Target: DUF4468 domain-containing protein, from Flavobacteriaceae (possibly one domain of it): MAISLETNRTMKYIIFYINLFLIVVVYGQDQFVIEENGLTPKFSITKIDNSTKTELYNKTLDWVNEHENSFSLSVDDTVEGEAIYLTSFKGNAVSLDKQFFNVKYDIRISFENEQFKFEPSEIKLKLNSKYDMGWKEFSLSNGDIYFKNGKVIRKYKRYIKDITAVLNEINNQLSAYLKKP
Starting antibody Fv, heavy chain then light chain: VH: EVQLQESGPSLVKPSQTLSLTCSVTGDSVASNAWSWIRKFPGNKLEYMGYIFLEIFINYHPSLKSRISITRDTSKNQHYLQLSSVTTEDTATYYCANGGFEYWGEGTLVTVSA VL: DIVLTQSPATLSVTPGDSVSLSCRASQSVYNSLHWYQQKSHESPRLLIKYTSERESGIPSRFSGSGSGTDFTLSINSVETEDFGMYFCQQNEDVPLTFGGGTKLEIK

This is the structural model for those sequences.
Amino acid sequence: MAISLETNRTMKYIIFYINLFLIVVVYGQDQFVIEENGLTPKFSITKIDNSTKTELYNKTLDWVNEHENSFSLSVDDTVEGEAIYLTSFKGNAVSLDKQFFNVKYDIRISFENEQFKFEPSEIKLKLNSKYDMGWKEFSLSNGDIYFKNGKVIRKYKRYIKDITAVLNEINNQLSAYLKKP
Amino acid sequence: EVQLQESGPSLVKPSQTLSLTCSVTGDSVASNAWSWIRKFPGNKLEYMGYIFLEIFINYHPSLKSRISITRDTSKNQHYLQLSSVTTEDTATYYCANGGFEYWGEGTLVTVSA
Amino acid sequence: DIVLTQSPATLSVTPGDSVSLSCRASQSVYNSLHWYQQKSHESPRLLIKYTSERESGIPSRFSGSGSGTDFTLSINSVETEDFGMYFCQQNEDVPLTFGGGTKLEIK
Repeated sequence: MAISLETNRTMKYIIFYINLFLIVVVYGQDQFVIEENGLTPKFSITKIDNSTKTELYNKTLDWVNEHENSFSLSVDDTVEGEAIYLTSFKGNAVSLDKQFFNVKYDIRISFENEQFKFEPSEIKLKLNSKYDMGWKEFSLSNGDIYFKNGKVIRKYKRYIKDITAVLNEINNQLSAYLKKP
Repeated sequence: EVQLQESGPSLVKPSQTLSLTCSVTGDSVASNAWSWIRKFPGNKLEYMGYIFLEIFINYHPSLKSRISITRDTSKNQHYLQLSSVTTEDTATYYCANGGFEYWGEGTLVTVSA
Repeated sequence: DIVLTQSPATLSVTPGDSVSLSCRASQSVYNSLHWYQQKSHESPRLLIKYTSERESGIPSRFSGSGSGTDFTLSINSVETEDFGMYFCQQNEDVPLTFGGGTKLEIK
């Protein structure tokens, strides 16, 4: 009885730490964030072992056209075997002061043997309310207005996190798909 | 009921700065989007820009070097400044809310020597 | 900039006529197209938002339709109070732009 209770408590700690570690590992990958100098990093490169440039290109097109449904992805242009230009639309992707914004992401994905490059090129926001004033650019090169004394201003913390969360989700799901045999 | 009223000079000389005030009653300047629009002779409307929250300020590209839209929440007012005016800036100037449901009465500003 | 082209520039009608005013965008604005009325010496008045949503207090004889690049404001049985200028405006992308207007005048 006492050994069983102690073992059960130890297992809860192990399960808790495993869950915490999994959360940190997921968020600890090469994640896009907004810093004072804008989107950081500007692009990511993901290694895909035992893959060819052409295979990665074709699998990515397959993923966008047939297997990915949650990001409203569309292919704007391609350079055969070299690059895919995508737009992603996310309704009510972020909020600020109880106002919700739709966000549109332009992303360039390019390929080499055993790797792909994921490069956001443009982010635009459109207010989803009667106060809407059109699609506005979100700066990828300057984030100074969100920070004071090197720390994020509290009211912008969720806003800049949610903008990059969609990028990170797309990149992570594509990476996972391309790593499958 | 939301009401907007423009105020400022009716005559401005070339090269000067045009400064207009929009006074708002029935809503808080701090919690809304506020716009400036002008109507030229010949009935052409031009959207000049807006201010919404602290970080959303957008100006028409042709005015970007000359325009400033600001607000004062303690006076419940927002402001238009247009520098280096020419006779081509002669227009009726309106303020409006973000949904364009409410417009001020408009104020004619003539730019003339 | 998204250019909005309104036609006709002037429309002369008798009260009781039904009319259609056209607005064509230089690129898709999806449904982000709005209609305003401006009578002489008055401020613009919002009639229709988001292509077809009539603003509160606007008579049912006003309706909007269209999508993408081609939009129509319809006035069923024009009344004497309807004479004036009509403008379309888009808020799909910055800068926000207005059309050149259609003048509705009595024949």

Every structure and every binding effect described here is a computer prediction, not a laboratory measurement. Binder residues carry the prefix H: or L:, numbered sequentially along each chain; residues without a prefix belong to the target.

## Variant 1: H:N32 and L:N91

Problem: What happens with N to W at position H:32, in CDR-H1, and N to Q at position L:91, in CDR-L3?

Solution: Predicted affinity is essentially unchanged, so the starting design remains the current lead. H:W32 packs against Y131, just as H:N32 does. L:N91 bonds through its backbone to K126 and G134, and through its side chain to D132. L:Q91 keeps only a side-chain bond to the D132 backbone and adds packing on M133. Those lost hydrogen bonds bring no visible penalty, and the contacts do not show whether the tryptophan compensates.

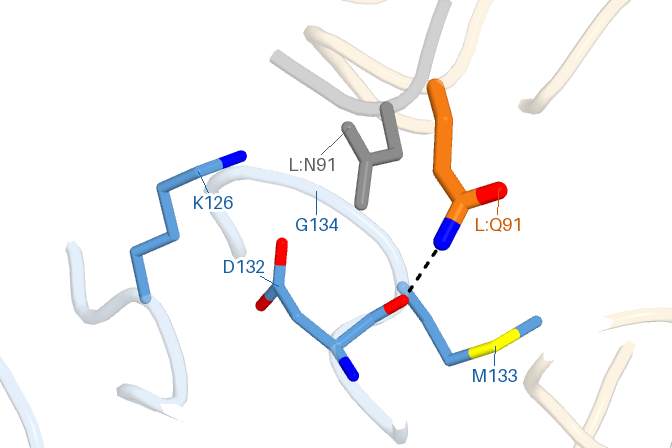
L:N91Q, with the old side chain in gray, the new one in orange and target residues K126, D132, M133 and G134 in blue. Here and below, any dashes link polar atoms that lie close in one sampled model; only those that persist from model to model count as bonds in the text.

## Variant 2: L:D93 and L:L96

Problem: Can CDR-L3 take D to H at position 93 together with L to T at position 96?

Solution: The pair is disfavored by the calculation, and the current lead stays as it is. L:D93 forms a salt bridge with K124, and L:L96 packs on M133. Neither new side chain settles into a position the model trusts, so there are no reliable new contacts to compare. A likely reason is the loss of a negative charge facing a lysine, though the threonine may contribute too.

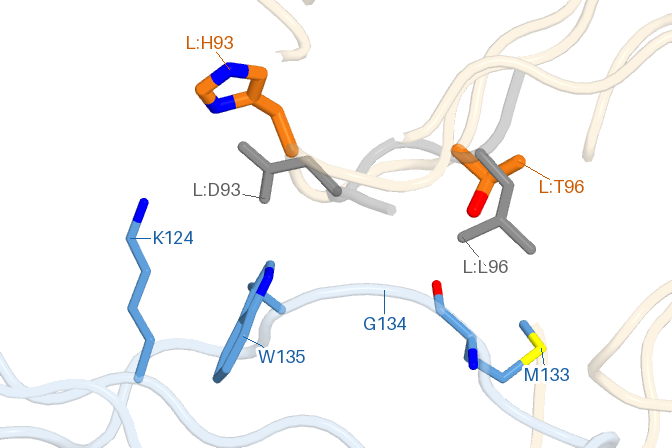
L:D93H and L:L96T, with target residues K124, M133, G134 and W135.

## Variant 3: H:E54 and H:E101

Problem: Two acidic residues become neutral: E to Q at position H:54, in CDR-H2, and E to N at position H:101, in CDR-H3. Does the charge matter?

Solution: By the score, this variant is level with the current lead, which is retained. H:E54 has a salt bridge with K155 and a hydrogen bond to Y156, whereas H:Q54 only grazes K155. H:E101 makes slight contact with K130, and H:N101 makes no lasting contact. The contacts do not explain why losing a salt bridge costs so little here.

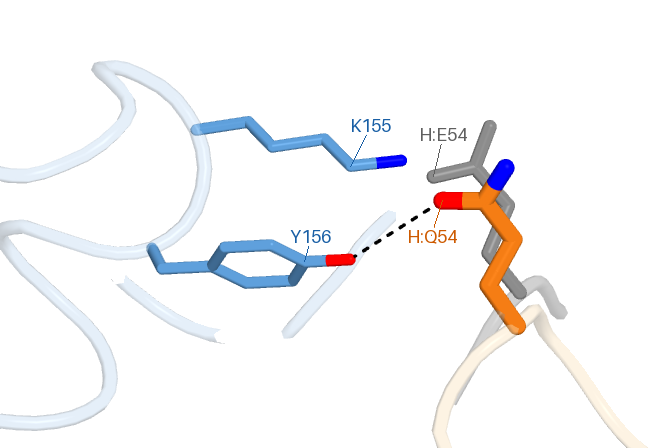
H:E54Q, with target residues K155 and Y156.

## Variant 4: H:I55 and L:V94

Problem: How does the interface respond to I to G at position H:55, in CDR-H2, and V to H at position L:94, in CDR-L3?

Solution: The modelled interface deteriorates, and neither replacement is carried forward. H:I55 packs against L96, I145, Y156 and Y159, while L:V94 lies against W135. Both new residues are placed without confidence. Glycine has no side chain to fill the space isoleucine leaves, which probably hurts, but the histidine changes at the same time and its share is unknown.

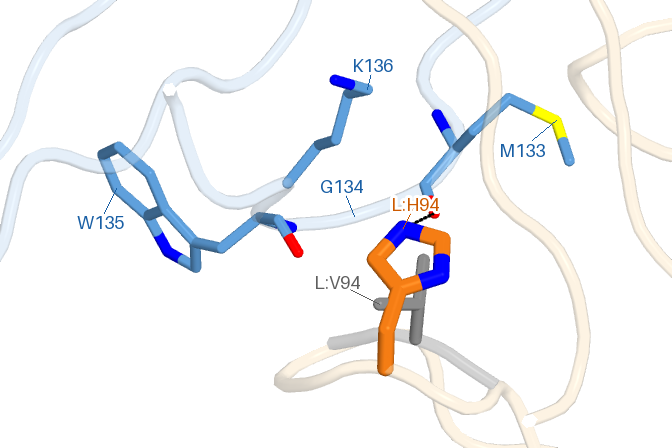
L:V94H, with target residues M133, G134, W135 and K136.

## Variant 5: H:L53 and H:G99

Problem: Is there room for larger side chains, with L to F at position H:53, in CDR-H2, and G to Q at position H:99, in CDR-H3?

Solution: The calculation sees no meaningful difference, so the current lead is kept. H:L53 packs on L96 and D97; H:F53 touches D97 and Q99 instead. H:Q99 gains packing on K130 and a side-chain hydrogen bond to its backbone, where H:G99 has only slight contact. L:E92 also gains a salt bridge with K126, but H:F100 loses its packing on M133. The gains and losses plausibly offset each other.

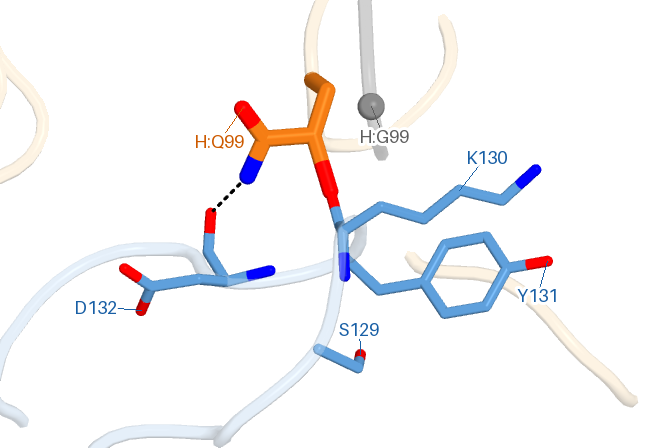
H:G99Q, with target residues S129, K130, Y131 and D132.

## Variant 6: H:S31 and H:F52

Problem: What do S to R at position H:31, in CDR-H1, and F to H at position H:52, in CDR-H2, do together?

Solution: The pair is predicted to boost binding, and this variant becomes the current lead. H:S31 has no lasting contact, while H:R31 forms a hydrogen bond to Q99 through its backbone, not its charged side chain. H:F52 packs on Q99 and L127; H:H52 keeps L127 and hydrogen-bonds to Q99. Histidine's ability to pair with a polar glutamine may help, but the two replacements are not tested separately.

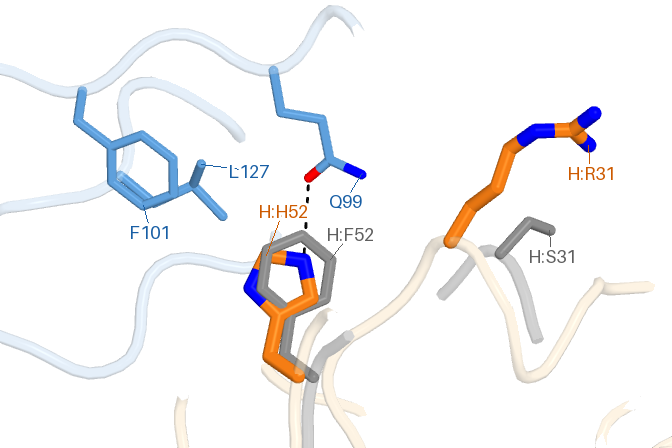
H:S31R and H:F52H, with target residues Q99, F101 and L127.

## Variant 7: H:N32 and H:S35

Problem: Can CDR-H1 hold more positive charge, with N to R at position 32 and S to K at position 35?

Solution: Predicted affinity is lower, and the current lead stands. Locally the contacts look richer: H:R32 adds a hydrogen bond to its packing on Y131, H:K35 packs on M133 where H:S35 hardly reaches it, and L:N91 bonds to D132. Meanwhile H:R31 loses its backbone bond to Q99, and H:Y47 loses M133. One possible cost is setting a charged lysine against nonpolar methionine.

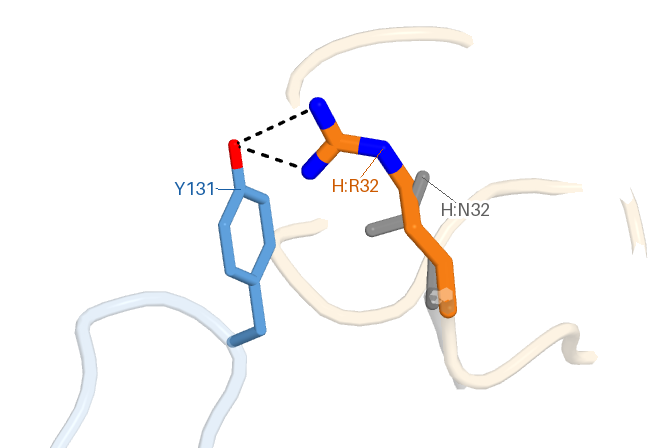
H:N32R, with target residue Y131.

## Variant 8: H:R31 and H:Y50

Problem: Do close substitutes serve as well, with R to K at position H:31, in CDR-H1, and Y to L at position H:50, in CDR-H2?

Solution: This variant is inferior by the score, so the current lead keeps both original residues. H:K31 retains only a faint touch on Q99 in place of the backbone hydrogen bond. H:Y50 packs on M133 and K136, but H:L50 holds only M133. H:A33 and H:Y47 also lose M133, and L:N91 loses K126, while H:H52 gains F101. Leucine's smaller size may explain the lost reach to K136.

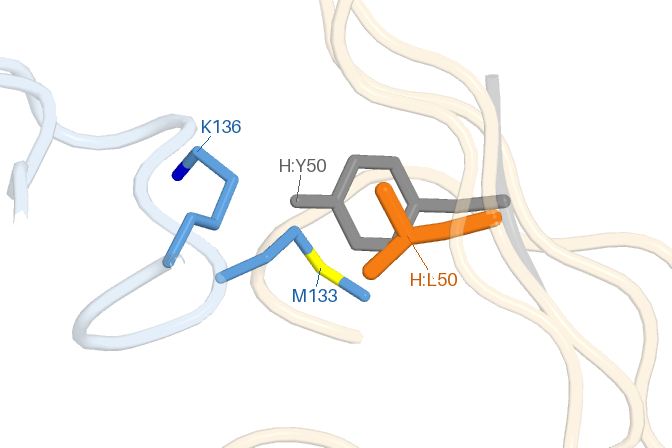
H:Y50L, with target residues M133 and K136.

## Variant 9: H:H52 and L:L96

Problem: Does more aromatic surface help, with H to F at position H:52, in CDR-H2, and L to F at position L:96, in CDR-L3?

Solution: The replacements are predicted to diminish binding, and the lead does not change. H:F52 still packs on L127 but cannot replace the hydrogen bond from H:H52 to Q99, a plausible part of the cost. L:F96 packs on M133 just as L:L96 does. Elsewhere, H:Y47 loses M133, L:N91 loses K126 and L:E92 loses its backbone pairing with W135.

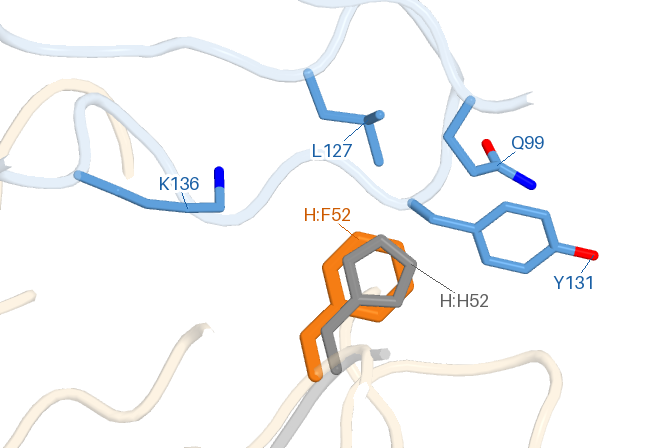
H:H52F, with target residues Q99, L127, Y131 and K136.

## Variant 10: H:N97 and H:E101

Problem: What if CDR-H3 becomes less polar, with N to L at position 97 and E to A at position 101?

Solution: The modelled interface improves, and both replacements enter the current lead. H:N97 only brushes Y131, whereas H:L97 packs on it, a sensible match of nonpolar and aromatic surfaces. H:E101 barely meets K130, and H:A101 has no steady contact. H:Y102 gains Y131, H:G99 pairs with the D132 backbone and H:H52 gains F101. The three contacts lost elsewhere in variant 9 are lost here too, so they cannot by themselves account for that variant's poor result.

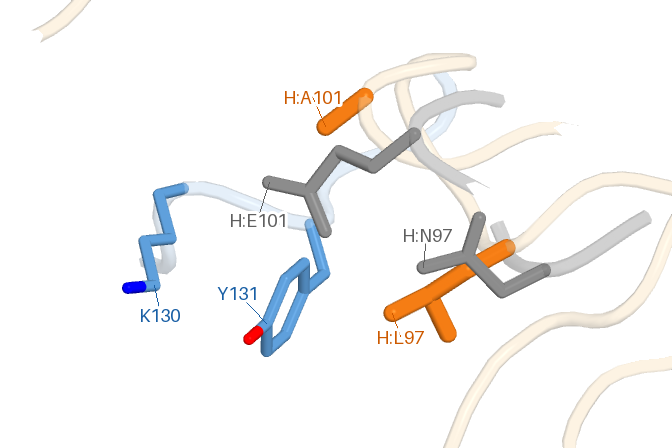
H:N97L and H:E101A, with target residues K130 and Y131.

## Variant 11: H:F56 and H:G98

Problem: How does the lead take F to I at position H:56, in CDR-H2, and G to M at position H:98, in CDR-H3?

Solution: The score barely moves, and the current lead is retained. H:I56 packs on F101 and K136, as H:F56 does. H:M98 packs on Y131, where H:G98 makes only light contact, but H:L97 and H:Y102 lose that same tyrosine and H:G99 loses D132. H:R31 gains D97 and H:I55 gains Y159, while L:K49 comes near the like-charged K130. Exchanged contacts may roughly cancel.

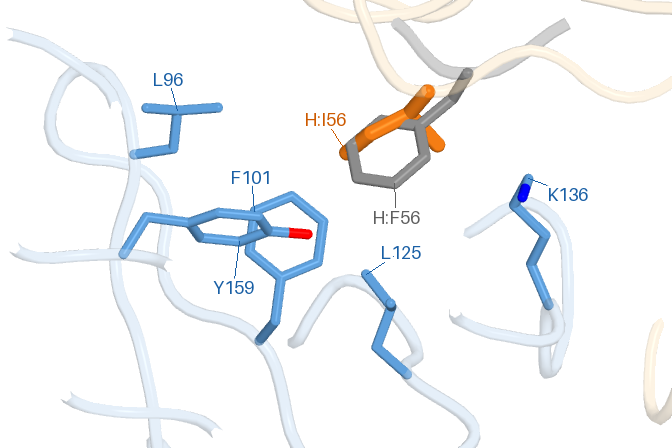
H:F56I, with target residues L96, F101, L125, K136 and Y159.

## Variant 12: H:L97 and H:G99

Problem: Can polar side chains serve CDR-H3, with L to N at position 97 and G to Q at position 99?

Solution: The calculation disfavors this pair, leaving the current lead intact. H:L97 packs on Y131, but H:N97 finds no steady partner, and H:Y102 lets go of Y131 as well. H:G99 gives up its backbone pairing with D132; H:Q99 instead packs on K130 and Y131 and bonds to the K130 backbone. Losing nonpolar packing on Y131 is a reasonable explanation, though the glutamine cannot be excluded.

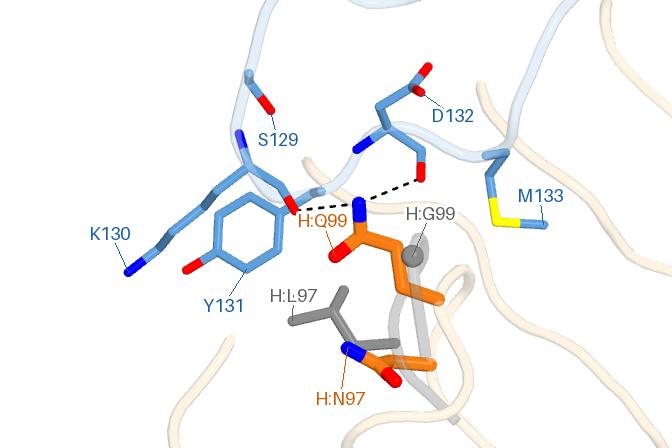
H:L97N and H:G99Q, with target residues S129, K130, Y131, D132 and M133.

## Variant 13: H:L53 and L:V94

Problem: H:53 is tried again with L to F, in CDR-H2, now alongside V to L at position L:94, in CDR-L3. Does the new setting matter?

Solution: Predicted affinity is higher, and this variant takes over as the current lead. H:L53 packs on L96 and D97; H:F53 covers those plus Q99 and F101, consistent with its larger aromatic surface. L:V94 scarcely touches W135, whereas L:L94 packs on K136. H:R31 gains a salt bridge with D97, H:I55 gains Y159 and L:N91 bonds to the D132 backbone. In exchange, H:Y102 loses Y131, and L:N91 loses its packing on M133 and G134.

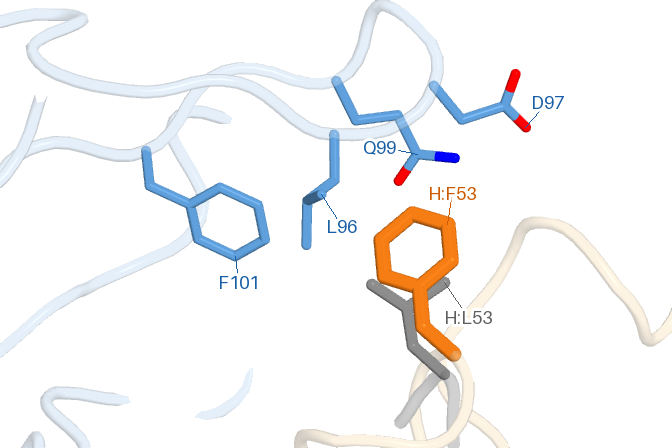
H:L53F, with target residues L96, D97, Q99 and F101.

## Variant 14: H:S35 and H:F100

Problem: What follows from S to K at position H:35, in CDR-H1, and F to V at position H:100, in CDR-H3?

Solution: The modelled interface deteriorates, so neither replacement is kept. H:K35 packs on M133, which H:S35 barely meets. H:F100 packs on M133 too, but H:V100 has only a backbone pairing with K130. H:F53 loses F101, H:F56 loses Y159 and H:A101 loses Y131, while L:N91 gains a backbone bond to K126. Valine's smaller, non-aromatic side chain may be a poorer partner for M133, though the lysine changes alongside it.

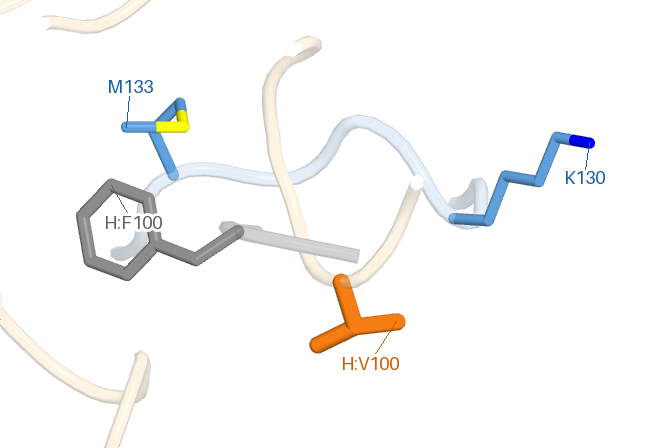
H:F100V, with target residues K130 and M133.

## The final design

Variant 13 is the overall best, ranked far above the starting design by the calculation, with a moderately confident predicted interface. It carries S31R, F52H, L53F, N97L and E101A in the heavy chain and V94L in the light chain.

Final antibody Fv, heavy chain then light chain: VH: EVQLQESGPSLVKPSQTLSLTCSVTGDSVARNAWSWIRKFPGNKLEYMGYIHFEIFINYHPSLKSRISITRDTSKNQHYLQLSSVTTEDTATYYCALGGFAYWGEGTLVTVSA VL: DIVLTQSPATLSVTPGDSVSLSCRASQSVYNSLHWYQQKSHESPRLLIKYTSERESGIPSRFSGSGSGTDFTLSINSVETEDFGMYFCQQNEDLPLTFGGGTKLEIK

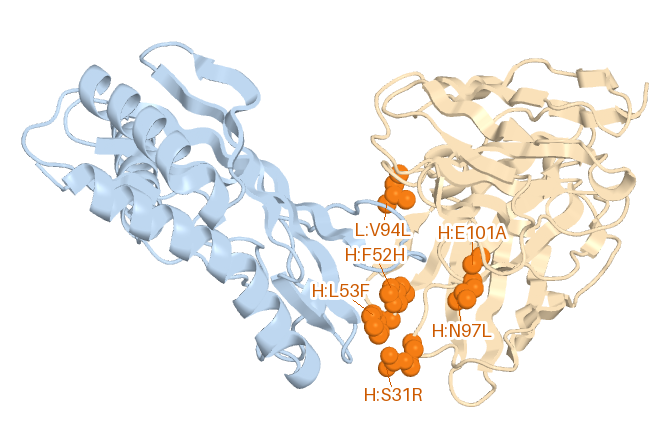
The whole final complex, target in pale blue and binder in pale orange, with the side chains that differ from the start as orange spheres.

## What this target wants from a binder

The predictions favor a CDR-H2 that presents nonpolar and aromatic side chains to L96, F101, Y156 and Y159. H:I55 belongs there, and glycine is a poor substitute in the one pair that tries it. Phenylalanine at H:53 does well beside L:L94 but makes no difference beside H:Q99, so its value seems to depend on its company. At H:56, isoleucine and phenylalanine look interchangeable.

Next to this patch, Q99 appears to reward a polar partner: histidine at H:52 does better than phenylalanine in both comparisons, always with another replacement present. Arginine at H:31 suits the same area and reaches D97 in the final model.

M133 appears to want nonpolar or aromatic neighbors, such as H:Y50, H:F100 and L:L96. Lysine at H:35 is best avoided, since both pairs containing it do poorly. For Y131, leucine at H:97 is preferable to asparagine, although its packing there is not among the final model's clear contacts.

Charge calls for more caution. An acid at L:93 suits K124, and histidine there does poorly alongside a second change. Yet neutralizing H:E54 costs nothing visible despite its salt bridge with K155. A contact in a model is therefore a reason to test a position, not proof that it matters.